The target is an HTH cro/C1-type domain-containing protein from the Terrabacteria group, possibly one domain of it: MTNILQNEYRPDYVSAPGETLLETLNAMGMSQAELAKRMERPIKTINEIIQGKATITAETALQLERVLRIPASFWLKREQRYRESLAR

The starting binder is a nanobody, numbered sequentially along its chain: EVQLQASGGGLVQAGGSLRLSCAASGRTSSTFIMAWFRQAPGKEREFVTAILRVAGYTSYTDSVKGRFTISRDNAKNTVYLEMNSLKPEDTAVYYCATRNSFDMFAASRPEEYNYWGQGTQVTVSS

Predicted complex (target, then binder):
């Protein structure tokens, strides 16, 4: 028996942090513009993080923690695992 | 407006395993954090684990790390608790709870949860 939700579970898959960020904003009903405003960052910076063009630095992770109340360590660990998956 | 139904409890020998389920119904669009708490007779309700449903971020109390795993099925508005290597001190009524906040820093505080299930008994015999 194949669980349809099991098809979304991929132990070796490492999602980009920007994908997780976009999903989180959608669930909150928060726009990228509103996130940028609350983080006191340019919207272009937020867009580049979501697109995977910019890394999540410690400063950015702390800003995400302050605004979204998800620990900075989550964002940093996700970024590190993603970058490791790309190097392989 | 949210109803939580916890199930899956039972009697098990030490070293055994159980899987608990907590299904949410009603206005589930804002059940962002779902958590498990437990209460043994004569003790206060204590935090076990929580999951932020959208991001999959999890938090565990130290005594269950490596033995318990929380997971989610967002399509069914359900979370699960896989309990392995059970010990007599895990004996308790397990309650699921939910809150409409994304704030994982407060996830261990029972007073921050607005909706609670009836609980399911887990008994671990030595």

The site combines the target's helical residues T20, E23, T24, A27, M28, E65, L68 and F74 with its loop residues R69, I70 and P71. From the binder's CDR2, L52, V54, A55 and Y57 meet this surface, as do F102, D103, M104 and F105 from CDR3. Every structure and outcome here is computed, with no affinity measured. Each mutant is built on the running best and compared with it, and every replacement is in the binder.

The first mutant, D103P, ranks far worse. Binder D103 lies against target R69 and forms a salt bridge with it. Proline removes the negative charge and constrains the backbone, and either effect could explain why no reliable complex is predicted.

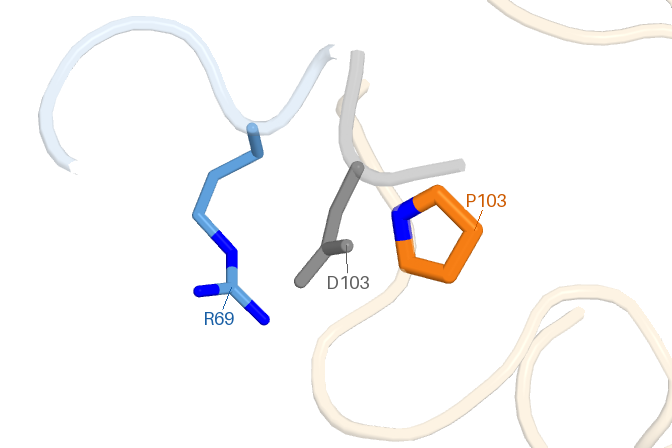
D103P, overlaid on the earlier pose near target R69, with the old side chain gray, the new one orange and target residues blue. Only one of the repeated predictions is pictured each time, with dashes for its possible hydrogen bonds; the description keeps to bonds found in a majority of the models.

With Y57F and M104L, the modelled interface deteriorates. Without its hydroxyl, ring 57 trades target P71 for I70 and W75 while keeping F74, which binder A55 no longer touches. L104 only grazes target R69 and P71, and lacks methionine's backbone hydrogen bond to R69. Either replacement could be responsible.

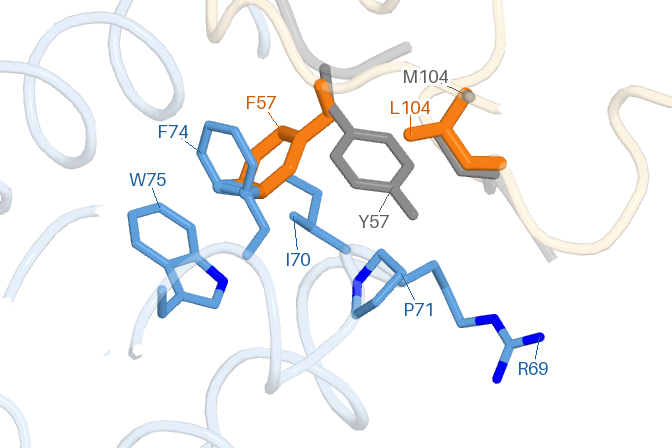
Y57F and M104L beside target R69, I70, P71, F74 and W75.

M104Q alone ranks much worse, with no dependable binding geometry. Glutamine could in principle make the same backbone bond to target R69, so methionine's side chain probably matters too, perhaps by positioning the loop.

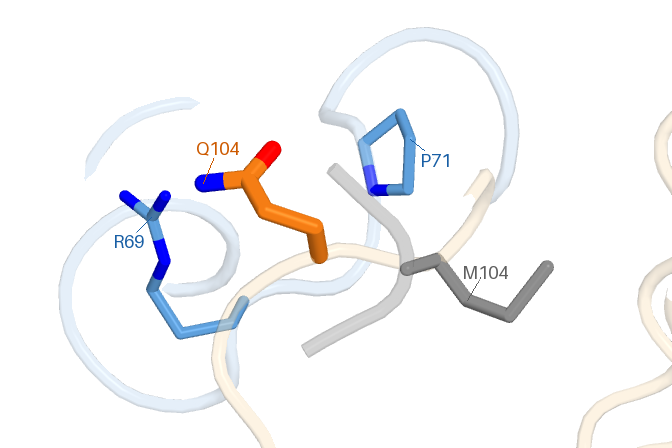
M104Q, overlaid on the earlier pose near target R69 and P71.

Y57Q with F102W makes the modelled interface deteriorate sharply. Binder Y57 covers target P71 and F74, while F102 rests on target A27 and M28. One ring gives way to a polar chain and the other grows, leaving a placement too uncertain to show which does the harm.

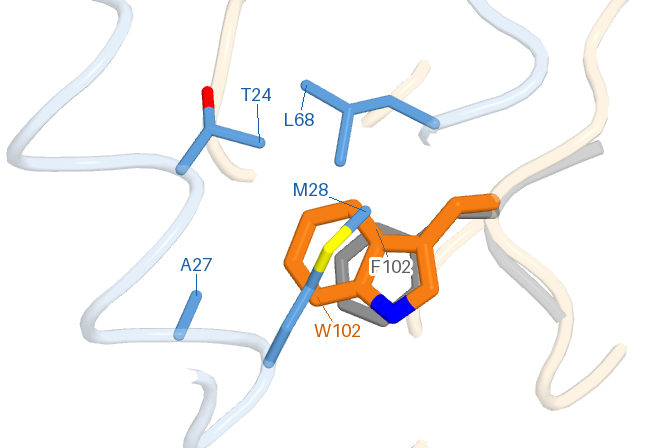
F102W, overlaid on the earlier pose near target T24, A27, M28 and L68.

F32H, in CDR1, ranks better and becomes the running best. Histidine only brushes target A27, as phenylalanine did, but a hydrogen bond appears between the backbone of binder A55 and target R78. The benefit may therefore be indirect, with the smaller, more polar ring letting CDR2 settle differently.

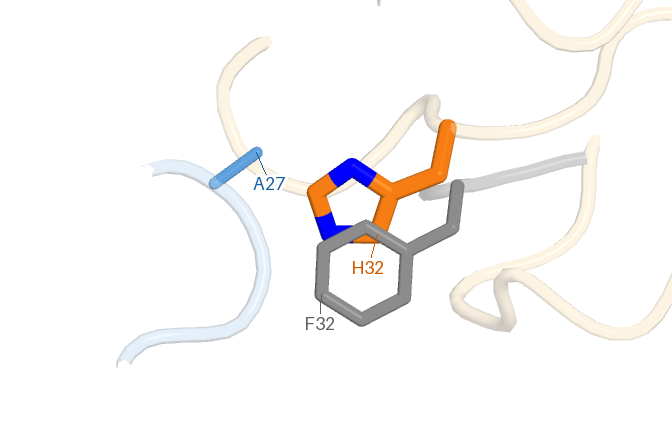
F32H beside target A27.

Combining H32W and M104V gives a mutant that ranks worse. The larger ring at 32 still hardly reaches target A27. V104 leans on target P71 but loses the backbone bond to R69, as L104 did, which makes it a plausible but unproven cause.

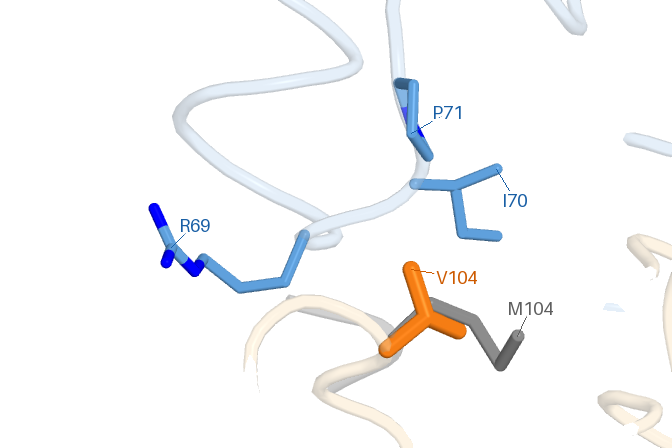
M104V beside target R69, I70 and P71.

The modelled interface improves with T58A and F105L, and both are carried forward. Binder position 58 has no lasting target contact before or after. F105 lay against target E65, R69 and P71; leucine keeps the latter two and adds a backbone hydrogen bond to R69. A smaller side chain may let the backbones approach, although a contribution from T58A cannot be excluded.

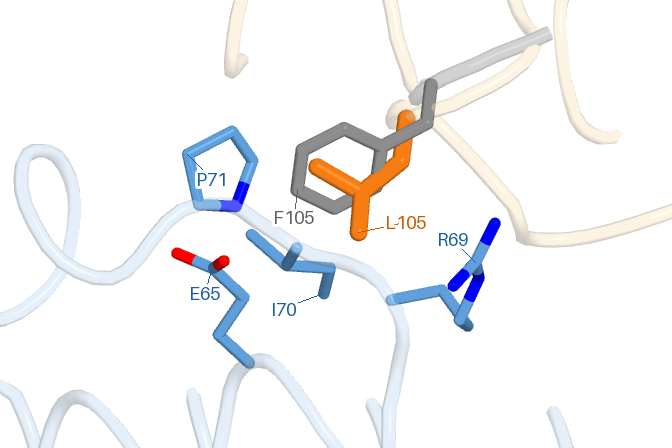
F105L beside target E65, R69, I70 and P71.

L52A together with F102L ranks far worse. Both shrink hydrophobic side chains, the first facing target I70 and the second A27 and M28. No trustworthy complex emerges, plausibly because too little nonpolar surface is buried.

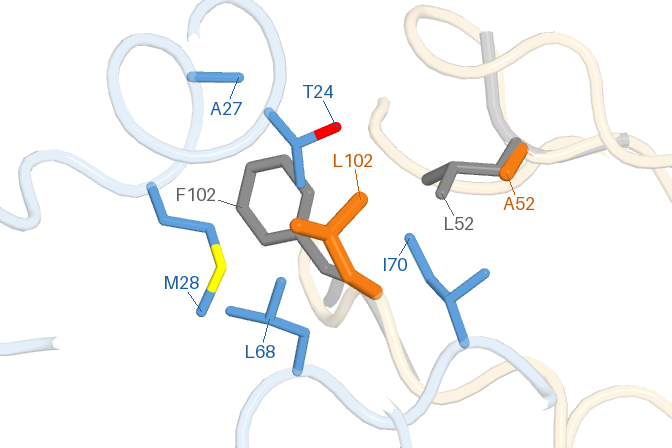
F102L and L52A beside target T24, A27, M28, L68 and I70.

For F102I and L105F, the modelled interface deteriorates greatly. I102 keeps target M28 but exchanges A27 for L68, and binder H32 now lies against A27. Restoring phenylalanine at 105 recovers the contact with target E65 but gives up that position's backbone bond to R69.

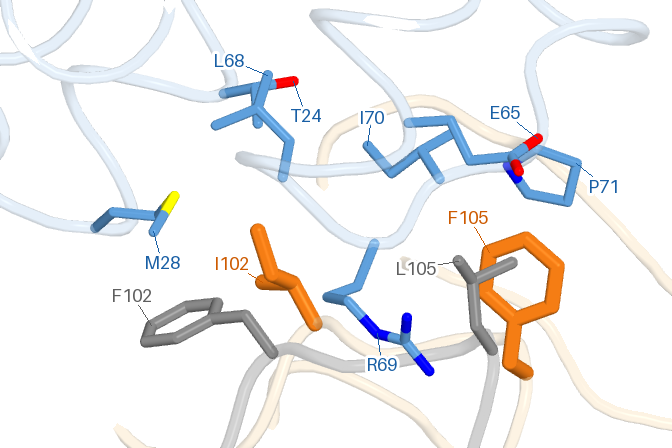
F102I and L105F beside target T24, M28, E65, L68, R69, I70 and P71.

On its own, L105Y ranks much worse. Tyrosine gains a hydrogen bond to target E65, yet loses both the P71 contact and the backbone bond to R69. A new polar contact apparently cannot repay the close fit that a compact side chain allows here.

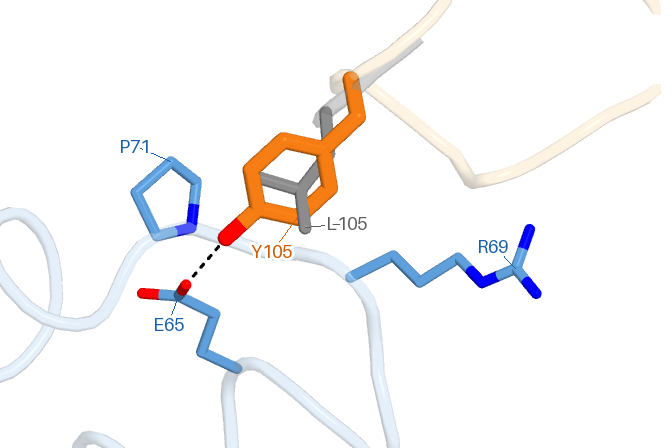
L105Y beside target E65, R69 and P71.

Pairing D103F with M104D also ranks far worse, and the binder finds no convincing position. The acid shifts one place along CDR3, but this evidently does not substitute for D103's salt bridge and M104's backbone bond to target R69.

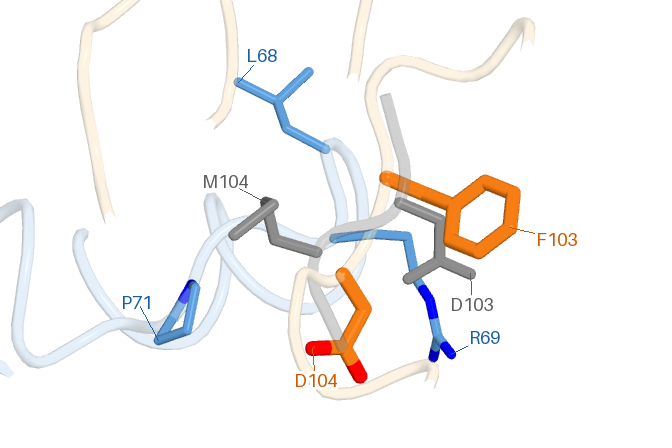
D103F and M104D, overlaid on the earlier pose near target L68, R69 and P71.

V54Q and F102E cause a steep deterioration of the modelled interface. Binder V54 sits against target E23, T24 and A27, and F102 against A27 and M28. Burying polar or charged groups there would cost them their water, which may explain the absence of a reliable complex.

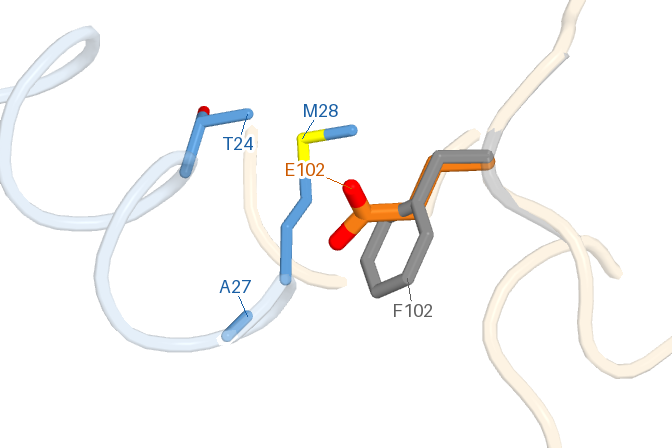
F102E, overlaid on the earlier pose near target T24, A27 and M28.

The mutant carrying L52F and Y57Q ranks far worse. It puts a bulkier residue where leucine meets target I70 and removes the ring covering P71 and F74. The placement is again uncertain, so crowding and lost coverage cannot be separated.

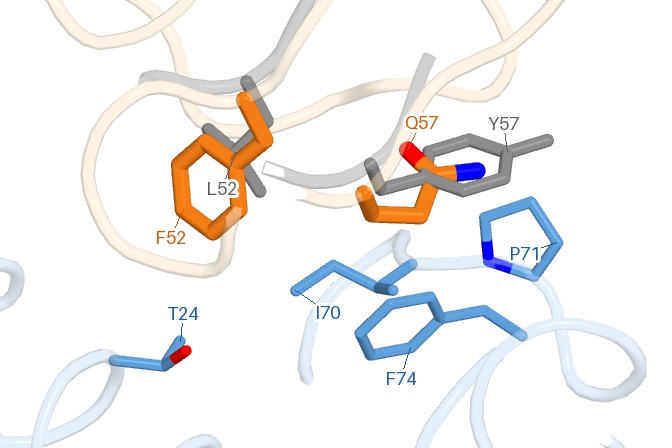
Y57Q and L52F beside target T24, I70, P71 and F74.

F102M with L105F ranks worse. Methionine preserves the contacts with target A27 and M28, while F105 again lacks the backbone bond to R69. The setback is milder than with F102I and the same L105F, suggesting that flexible methionine stands in for the ring better than branched isoleucine does.

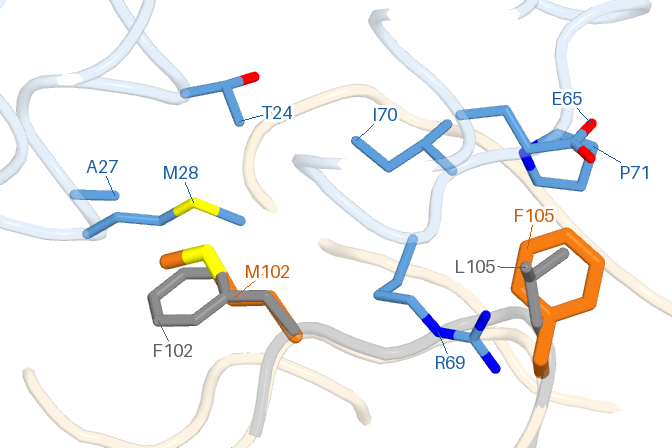
F102M and L105F beside target T24, A27, M28, E65, R69, I70 and P71.

The modelled interface deteriorates with V54H. Histidine still touches target E23 and T24 and forms a hydrogen bond to T24, but it loses A27. Valine's small nonpolar contact seems to be worth more than the added bond.

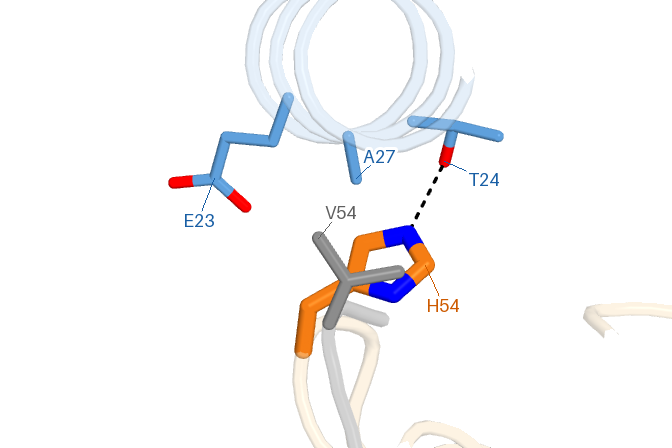
V54H beside target E23, T24 and A27.

V54L plus D103S ranks much worse and yields no dependable geometry. Leucine adds bulk against the target helix bearing A27, while serine is short and uncharged and cannot form the salt bridge to target R69.

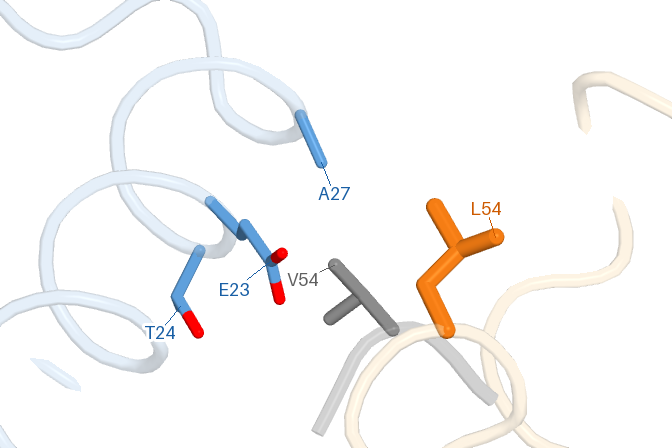
V54L, overlaid on the earlier pose near target E23, T24 and A27.

With V54W and D103L, the modelled interface deteriorates severely and the placement is unresolved. Tryptophan may crowd the same helix, and leucine offers target R69 no countercharge. Since the salt bridge is removed as well, this says little about size at 54 alone.

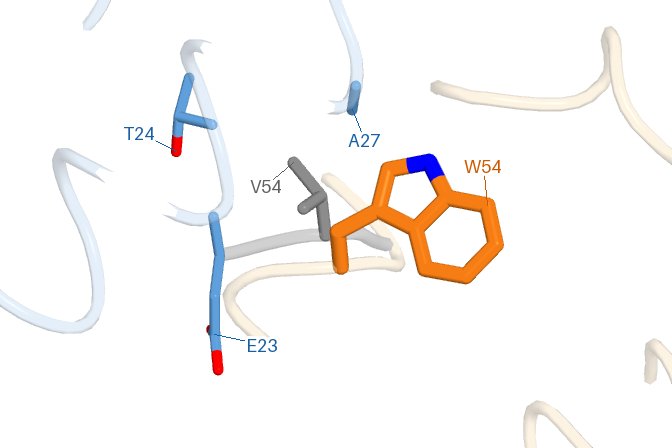
V54W, overlaid on the earlier pose near target E23, T24 and A27.

A55I with A106T ranks better, and the pair joins the running best. Isoleucine keeps alanine's contact with target F74 and extends to T20, although binder V54 lets go of T24. T106 skims target R69, where alanine made no stable contact. Fuller packing at 55 is the likelier explanation, but neither replacement is tested alone.

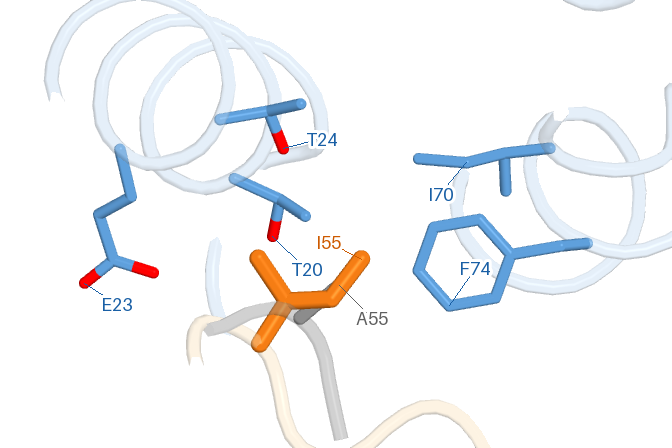
A55I beside target T20, E23, T24, I70 and F74.

Y57I and D103Q together rank far worse, with no credible complex predicted. Isoleucine lacks the flat ring that covers target P71 and F74, and glutamine, though able to hydrogen-bond, has no charge to pair with target R69.

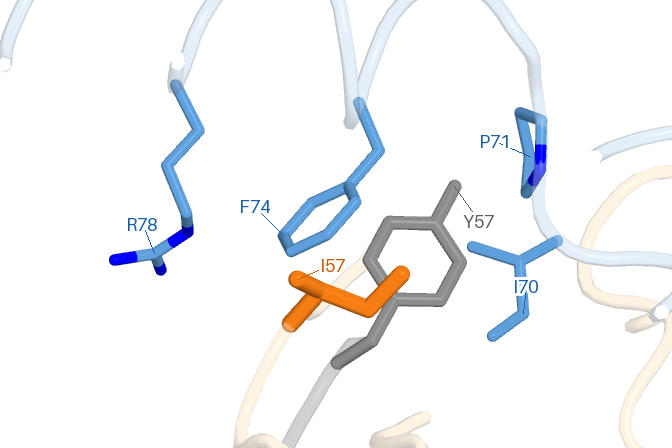
Y57I, overlaid on the earlier pose near target I70, P71, F74 and R78.

The overall best carries F32H, A55I, T58A, F105L and A106T. It ranks far better than the start, and its interface is predicted with confidence: EVQLQASGGGLVQAGGSLRLSCAASGRTSSTHIMAWFRQAPGKEREFVTAILRVIGYASYTDSVKGRFTISRDNAKNTVYLEMNSLKPEDTAVYYCATRNSFDMLTASRPEEYNYWGQGTQVTVSS

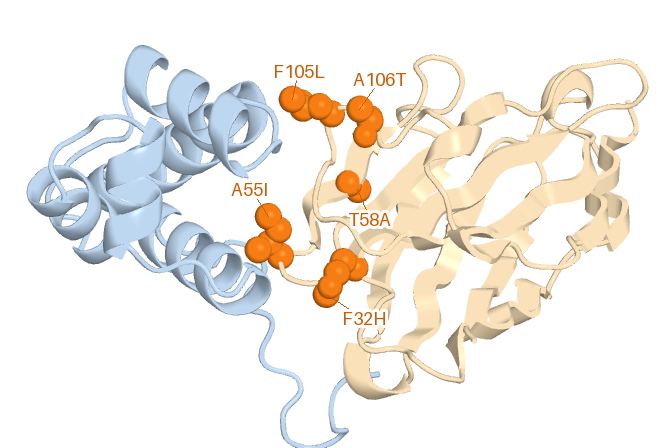
The final complex, with the target pale blue, the binder pale orange and side chains that differ from the start as orange spheres.

The predictions favor a binder that holds target R69 through both charge and backbone. That means aspartate at 103 for the salt bridge, with methionine at 104 and leucine at 105 supplying backbone hydrogen bonds. In the final model, L105 also lies against target E65 and P71.

Around this anchor, they favor nonpolar side chains of fitting size: L52 on target I70, V54 on A27, I55 across T20 and F74, and the rings of Y57 on P71 and F74 and of F102 on A27 and M28. The evidence for 52, 55, 57 and 102 comes only from paired replacements. At the edge, histidine is preferred to phenylalanine at 32. The changes to avoid are removing the charge at 103, replacing M104, putting an aromatic ring at 105, and giving up a nonpolar contact for a side-chain hydrogen bond, as V54H and L105Y do.